The target is an ATPase BadF/BadG/BcrA/BcrD type domain-containing protein from Mycoplasmatota.

Target sequence: MSNYIIGVDGGGTKTLGVLYNLEGVEIKRYTSGFSNFNIDYDQATQNLFDVLDHLTKDLKQTDELWIQLGISGYSKIREKASFEDALGEKYHAKVSLESDVLIALYDVKKTMNVNVIMVIGGTGSVVMYSDEQRLEQIGGYGHLLGDEGSAYHLSISALKDVIDVYEDKGSYDEFGKLILDHLNVKHHFGIRDFVYANEKTKVAKISSYIDQLASNGNTKAIKFIEDEAKTLARQTIRAYLKMKHRQKLIIALRGGFLTKSAIMKKYFLEQIKMSIKDFDLNENDESPVKGAYYLSLLKLKKG

Starting minibinder sequence: SRFSRRKSIRRLLKRFRRVLAKSKGEDRKDNARFFKAFVKQFLSSGDAKENRKELKKLYKEAKKILE

Here is the predicted structure of the unmutated complex.
Amino acid sequence: MSNYIIGVDGGGTKTLGVLYNLEGVEIKRYTSGFSNFNIDYDQATQNLFDVLDHLTKDLKQTDELWIQLGISGYSKIREKASFEDALGEKYHAKVSLESDVLIALYDVKKTMNVNVIMVIGGTGSVVMYSDEQRLEQIGGYGHLLGDEGSAYHLSISALKDVIDVYEDKGSYDEFGKLILDHLNVKHHFGIRDFVYANEKTKVAKISSYIDQLASNGNTKAIKFIEDEAKTLARQTIRAYLKMKHRQKLIIALRGGFLTKSAIMKKYFLEQIKMSIKDFDLNENDESPVKGAYYLSLLKLKKG
Amino acid sequence: SRFSRRKSIRRLLKRFRRVLAKSKGEDRKDNARFFKAFVKQFLSSGDAKENRKELKKLYKEAKKILE
Repeated sequence: MSNYIIGVDGGGTKTLGVLYNLEGVEIKRYTSGFSNFNIDYDQATQNLFDVLDHLTKDLKQTDELWIQLGISGYSKIREKASFEDALGEKYHAKVSLESDVLIALYDVKKTMNVNVIMVIGGTGSVVMYSDEQRLEQIGGYGHLLGDEGSAYHLSISALKDVIDVYEDKGSYDEFGKLILDHLNVKHHFGIRDFVYANEKTKVAKISSYIDQLASNGNTKAIKFIEDEAKTLARQTIRAYLKMKHRQKLIIALRGGFLTKSAIMKKYFLEQIKMSIKDFDLNENDESPVKGAYYLSLLKLKKG
Repeated sequence: SRFSRRKSIRRLLKRFRRVLAKSKGEDRKDNARFFKAFVKQFLSSGDAKENRKELKKLYKEAKKILE
């Protein structure tokens, strides 16, 4: 009889599962398509089964198995206990269903007694924070209601400026001409067509070009990025001020825009350091799937 | 044991049906989407063959709610 833990990271465009022993040593892994239940229940379920089938095929029925899921679209699974029990019956396991964000939090926290602020600045944005007894969020309301500090919000702000300058001046400025050329359009009505014809992620990719312009000294591009950094920093400071400060603080940076734009990260860190004096910085671009392992250890202790 | 698993899957499917009967509006539709997808995986894989009649019944019921 052996004891195993499967951690599943079901965030984003892939589902990654890892089989661990109790000591946290990876035995094997498997990757399948998305498991975001906001997209397609049938496909998400099939992809999750593919991962679990692969990881369990060589396990014995006498083996004890815990499965910790971290799923995007978590709220669409209305009967969480039924979901857990169904997987438990199929795989002869104890199953726990949680959000992908909680798994990411525990990848930072591990088994330490620490406070965590996780700042996500990618296609969208959100600040998650955890002190002793709670997990809360600031922002994270999507691109229609928010996403300040994100690649998408940066891109839209720049596009709006191109339109605004034309309506004010009757012509495009240098920044606007560069943006229109990048989109391969001649008139700002082409901006409208581009935005409404494309998914959020494609619109958000304009941020990479804006970052390139800023790196080359374009002052308007720098100002747009600085404004995003200040807003995300304000949200981070808001989270900090709501927390209890009894433990050491880790601030974790995630998301491509926040972590890959030198200008974004520089202004963000400058702003938070003015208000938050004592913290460790955590950056990681790998899957947070091991957070599922750490969360499982916590649940096994209670069990 | 296989016999013990057959009984627990039967209880699970009975619970799914009870949940569908009690839920309303968008919650009911989301439950139906989940249960339909889950049961489809059992039917497609040939898993739980002894429960096939109950699986098909739940699948049909969930489809009807979504149509």

All structures and binding outcomes here are computed predictions, not laboratory measurements.

Is predicted binding preserved, improved or reduced following R15Y in the binder?

Result: Greatly reduced. In the starting design, which is the parent, Arg15 on the first helix forms a salt bridge with target Asp85 and a hydrogen bond with target Ser82. Tyrosine is stiffer and lacks the positive charge needed for that bridge, which may explain why the mutant has no reliable modelled position on the target.

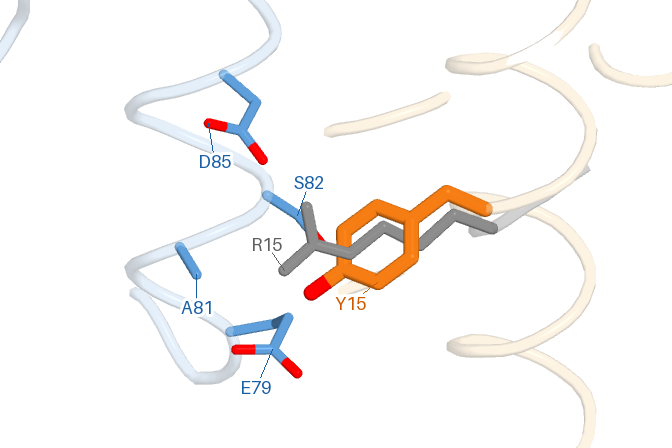
R15Y near target Glu79, Ala81, Ser82 and Asp85, with the old side chain gray, the new one orange and target residues blue. Each close-up shows one of several predicted models, with close polar atoms joined by dashes; the discussion ignores those that don't recur across predictions.

Is N31K/F42H predicted to be beneficial, detrimental or neutral?

Result: Strongly detrimental. Both positions lie on the binder's second helix, where Asn31 only grazes target Arg78 and Glu79, and Phe42 rests against target Lys90. The mutant does not dock convincingly. Histidine may be a poorer partner for the hydrocarbon part of Lys90, or the new lysine may be repelled by Arg78, but the two changes cannot be separated.

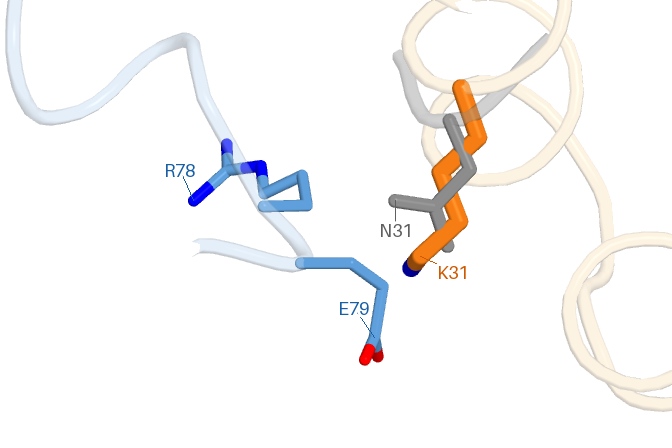
N31K beside target Arg78 and Glu79.

Briefly: what does S8R do to predicted binding?

Result: Improves it greatly. Ser8, on the binder's first helix, makes a hydrogen bond to target Glu89. Arginine both lies against that glutamate and forms a salt bridge with it, so its length and charge probably account for the gain. Elsewhere, binder Asp30 gains a salt bridge with target Arg78. This mutant becomes the parent.

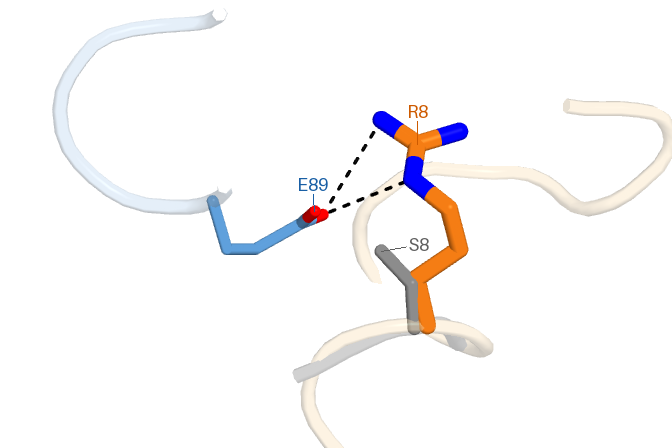
S8R beside target Glu89.

Does R15N/F35R preserve, improve or reduce predicted binding?

Result: Reduces it. Binder Arg15 gives up its packing and salt bridge with target Asp85, and the shorter, neutral asparagine hydrogen-bonds to target Ser82 instead. On the second helix, Arg35 also bonds to Ser82, which Phe35 only brushed. Among other rearrangements, binder Lys36 loses its salt bridge with target Asp42. Two new hydrogen bonds apparently do not repay the lost charge pairs, though either change could be responsible. The parent stays.

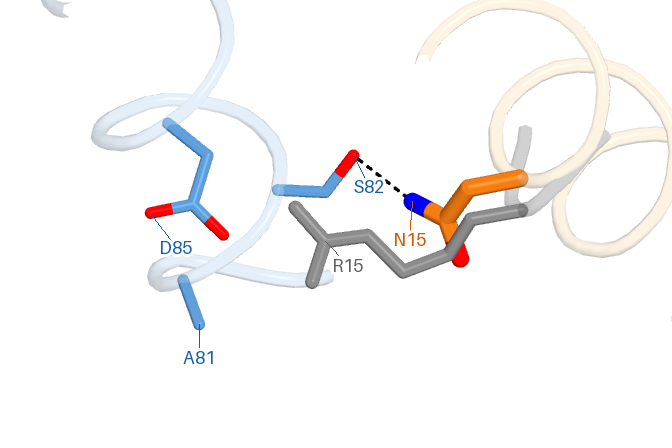
R15N near target Ala81, Ser82 and Asp85.

Choose one label for the predicted effect of L12R: beneficial, detrimental or neutral.

Result: Detrimental, by a wide margin. Leu12, on the binder's first helix, sits against target Ala86. Acidic target residues Asp85 and Glu89 are close by, yet with arginine here no dependable complex emerges. The likely reason is that this spot needs a compact nonpolar side chain, and a long, charged one is costly to bury against alanine.

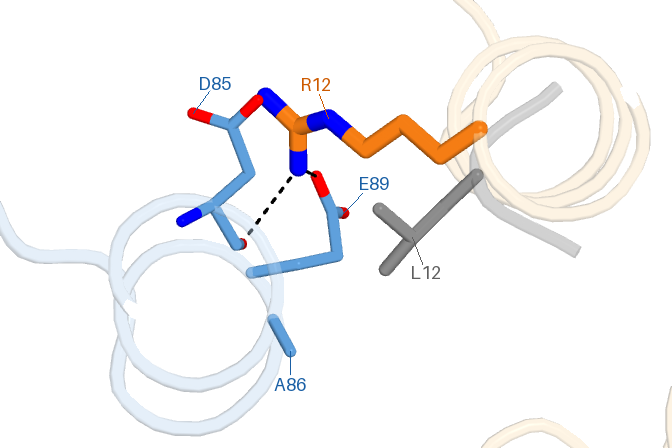
L12R near target Asp85, Ala86 and Glu89.

What is the expected effect of R15F/R33Q on binding?

Result: It impairs binding severely, leaving the binder's placement uncertain. In the parent, Arg33 on the second helix leans on target Tyr41 and lies near the like charge of target Lys76. Glutamine would remove that repulsion, but phenylalanine at binder position 15 cannot keep the salt bridge to target Asp85. The outcome resembles that of R15Y alone, which points to the loss of Arg15 without clearing R33Q.

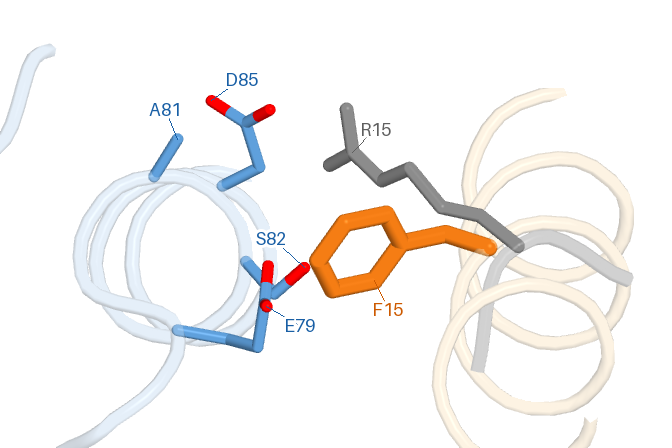
R15F laid onto the parent's pose, near target Glu79, Ala81, Ser82 and Asp85.

Is predicted binding preserved, improved or reduced following L12F/R33Q?

Result: Sharply reduced. Binder Phe12 still touches target Ala86, and binder Gln33 still touches target Tyr41. However, binder Arg5 loses its hydrogen bond to the backbone of target Glu89, and binder Phe16 loses contact with target Ser82 as Arg15 gains it. A ring bulkier than leucine may unsettle the first helix, although the contacts do not fully explain so large a drop and neither change is isolated.

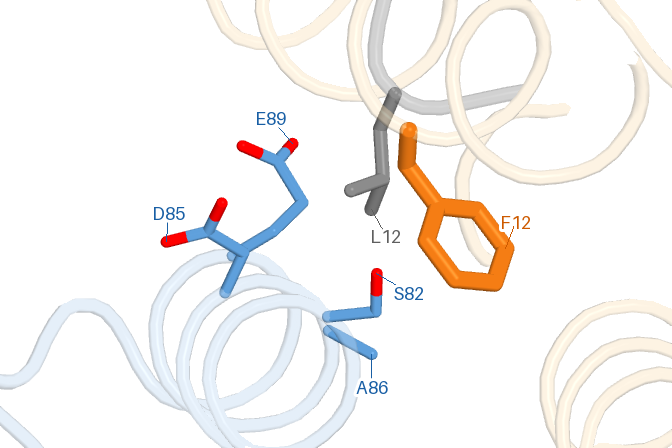
L12F near target Ser82, Asp85, Ala86 and Glu89.

Is R15K/D47N expected to be beneficial, detrimental or neutral?

Result: Detrimental. Binder Lys15 keeps the salt bridge to target Asp85 but not arginine's packing against it. In a binder loop, the neutral Asn47 surrenders Asp47's salt bridge with target Lys90 and is left at the edge of contact. Binder Arg5 also loses its backbone hydrogen bond to target Glu89, while binder Phe35 settles against target Ser82. Either change could account for the decline, and the parent still carries only S8R.

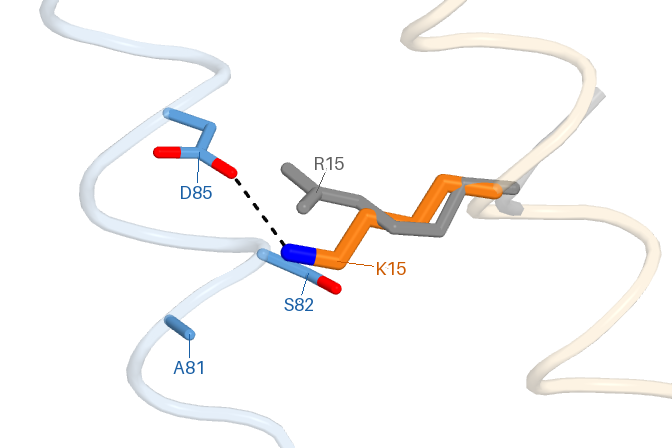
R15K near target Ala81, Ser82 and Asp85.

Briefly: how does F34I/F35Y affect predicted binding?

Result: Improves it. On the binder's second helix, Ile34 keeps phenylalanine's contacts with target Tyr41 and Phe83 and adds Ile77, suggesting that a branched side chain fits this hydrophobic patch well. Tyr35 packs against target Ser82 and hydrogen-bonds to it, offering a hydroxyl that Phe35 lacked. Binder Asp30 gains a hydrogen bond to target Tyr41 but loses its salt bridge with target Lys76, and binder Arg15 loses its packing on target Asp85. The two changes share the credit, and both pass into the new parent.

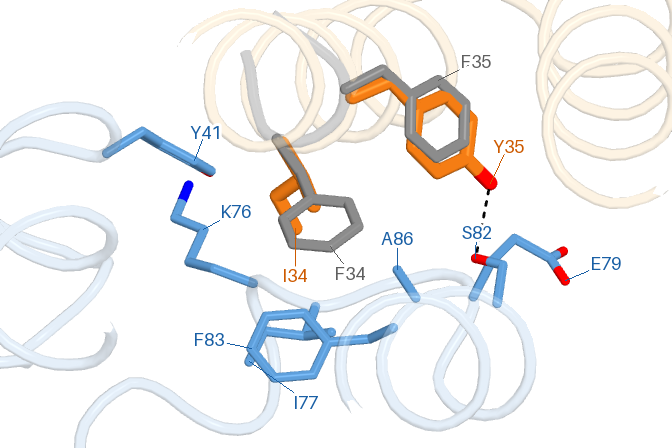
F34I/F35Y near target Tyr41, Ile77, Ser82 and Phe83.

Does F38Y/F42I preserve, improve or reduce modelled binding?

Result: Reduces it heavily, and no trustworthy bound arrangement is found. Phe38, on the binder's second helix, occupies a nonpolar patch formed by target Phe49, Phe83, Ala86 and Leu87, where an added hydroxyl may find neither room nor a partner. Isoleucine at binder position 42 also removes the flat ring that lay against target Lys90. Either change could be the cause.

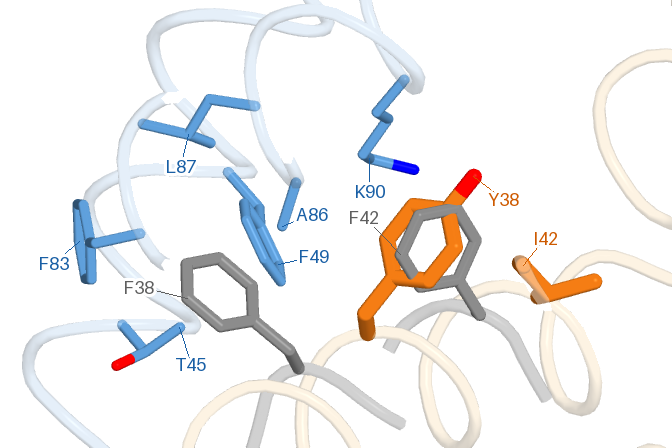
F38Y/F42I near target Phe49, Phe83, Ala86, Leu87 and Lys90.

Choose one label for the predicted effect of R33Q/Q41F: beneficial, detrimental or neutral.

Result: Neutral. Binder Gln33 rests on target Tyr41 as arginine did. Further along the second helix, binder Phe41 keeps glutamine's contact with target Phe49 and also reaches target Lys90 and Tyr91, yet the extra contact brings no net gain. Unless the two changes offset each other, R33Q is tolerated, which suggests that its partners drove the earlier losses. Neither change is kept.

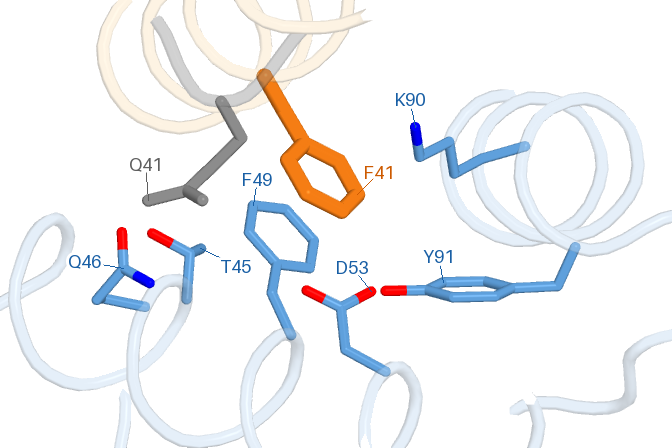
Q41F near target Gln46, Phe49, Lys90 and Tyr91.

What is Y35R/F38L expected to do to binding?

Result: Impair it greatly. The mutant replaces two of the binder's rings, Tyr35 against target Ser82 and Phe38 in the nonpolar patch around target Phe83, and cannot be placed with confidence. Arg35 has now appeared in two weaker mutants and may be a poor substitute for a ring. It has never been tried alone, however, and leucine's shape could also be at fault.

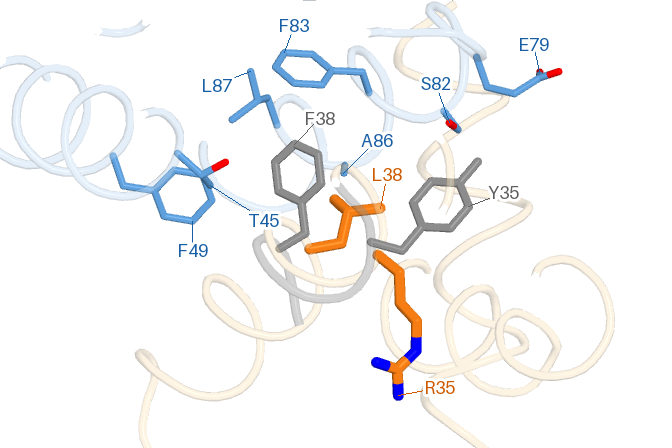
Y35R/F38L laid onto the parent's pose, near target Phe49, Ser82, Phe83, Ala86 and Leu87.

Is predicted binding preserved, improved or reduced following F3R/F38V?

Result: Improved. Position 3, on the binder's first helix, makes no lasting target contact as either residue. Binder Val38 touches only target Phe83, giving up Phe49, Ala86 and Leu87, while binder Arg15 regains its packing on target Asp85. The contacts do not readily explain the gain. Valine may let the helices seat better, or Arg3 may help indirectly through its charge. Both changes enter the parent.

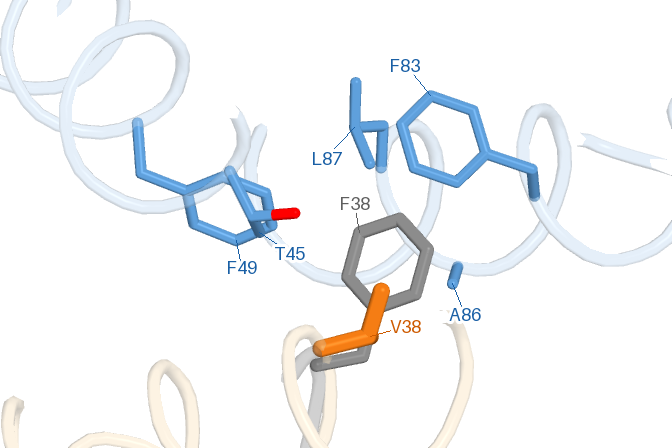
F38V near target Phe49, Phe83, Ala86 and Leu87.

Is S1M/A37L predicted to be beneficial, detrimental or neutral?

Result: Strongly detrimental. At the binder's N terminus, Met1 just skims target Gln61, where serine had no steady contact. On the second helix, Ala37 touches only target Thr45, whereas leucine also meets target Tyr41, Asp42 and Phe49. The binder shifts: Arg5 loses its backbone hydrogen bond to target Glu89, and Arg8 and Ile9 stop packing on that residue, although Leu12 and Arg15 now reach it. Leucine plausibly acts as a wedge, though it is not tested alone. The parent stays.

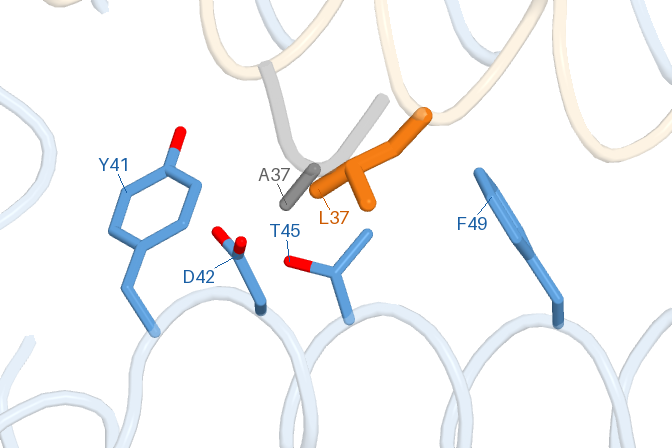
A37L near target Tyr41, Asp42, Thr45 and Phe49.

The best design overall carries F3R/S8R/F34I/F35Y/F38V. It has a confidently modelled interface and is predicted to bind far better than the starting design.

Final sequence: SRRSRRKRIRRLLKRFRRVLAKSKGEDRKDNARIYKAVVKQFLSSGDAKENRKELKKLYKEAKKILE

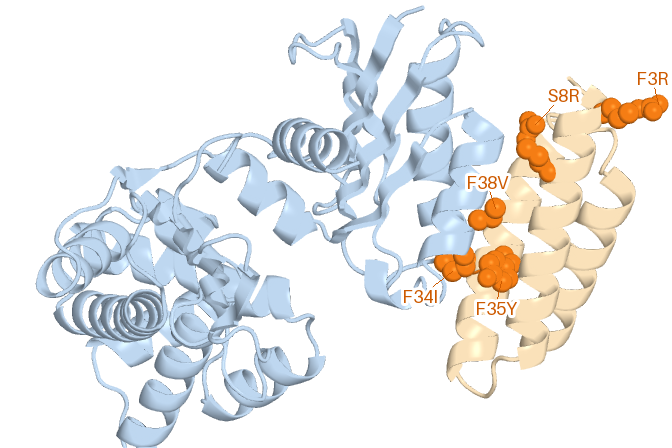
The whole final complex, with the target pale blue, the binder pale orange and side chains that differ from the start as orange spheres.

Along the binder's first helix, the predictions favor arginines facing the target's acidic residues: Arg5 and Arg8 at Glu89, and Arg15 at Asp85. S8R is the only gain traced to a single change, and every mutant that replaces Arg15 fares worse, even with lysine. Between these arginines, the binder is best served by a compact nonpolar Leu12 against target Ala86.

Along the second helix, they favor modest nonpolar side chains: binder Ile34 among target Phe37, Tyr41, Ile77 and Phe83, binder Val38 on Phe83, and a small Ala37 against target Thr45. Binder Tyr35 supplies a ring and a hydrogen bond at target Ser82. Around this core, the best model pairs binder Asp27 and Asp30 with target Arg78, binder Lys36 with target Asp42, and binder Phe42 and Asp47 with target Lys90.

The predictions argue against charge or extra bulk at binder position 12 and against losing Arg15. More tentatively, since these come from paired changes, they disfavor arginine at 35, a larger residue at 37, tyrosine or leucine at 38, and replacing Phe42 or Asp47. Complementary charge and close fit appear to matter more on this target than simply touching more of its surface.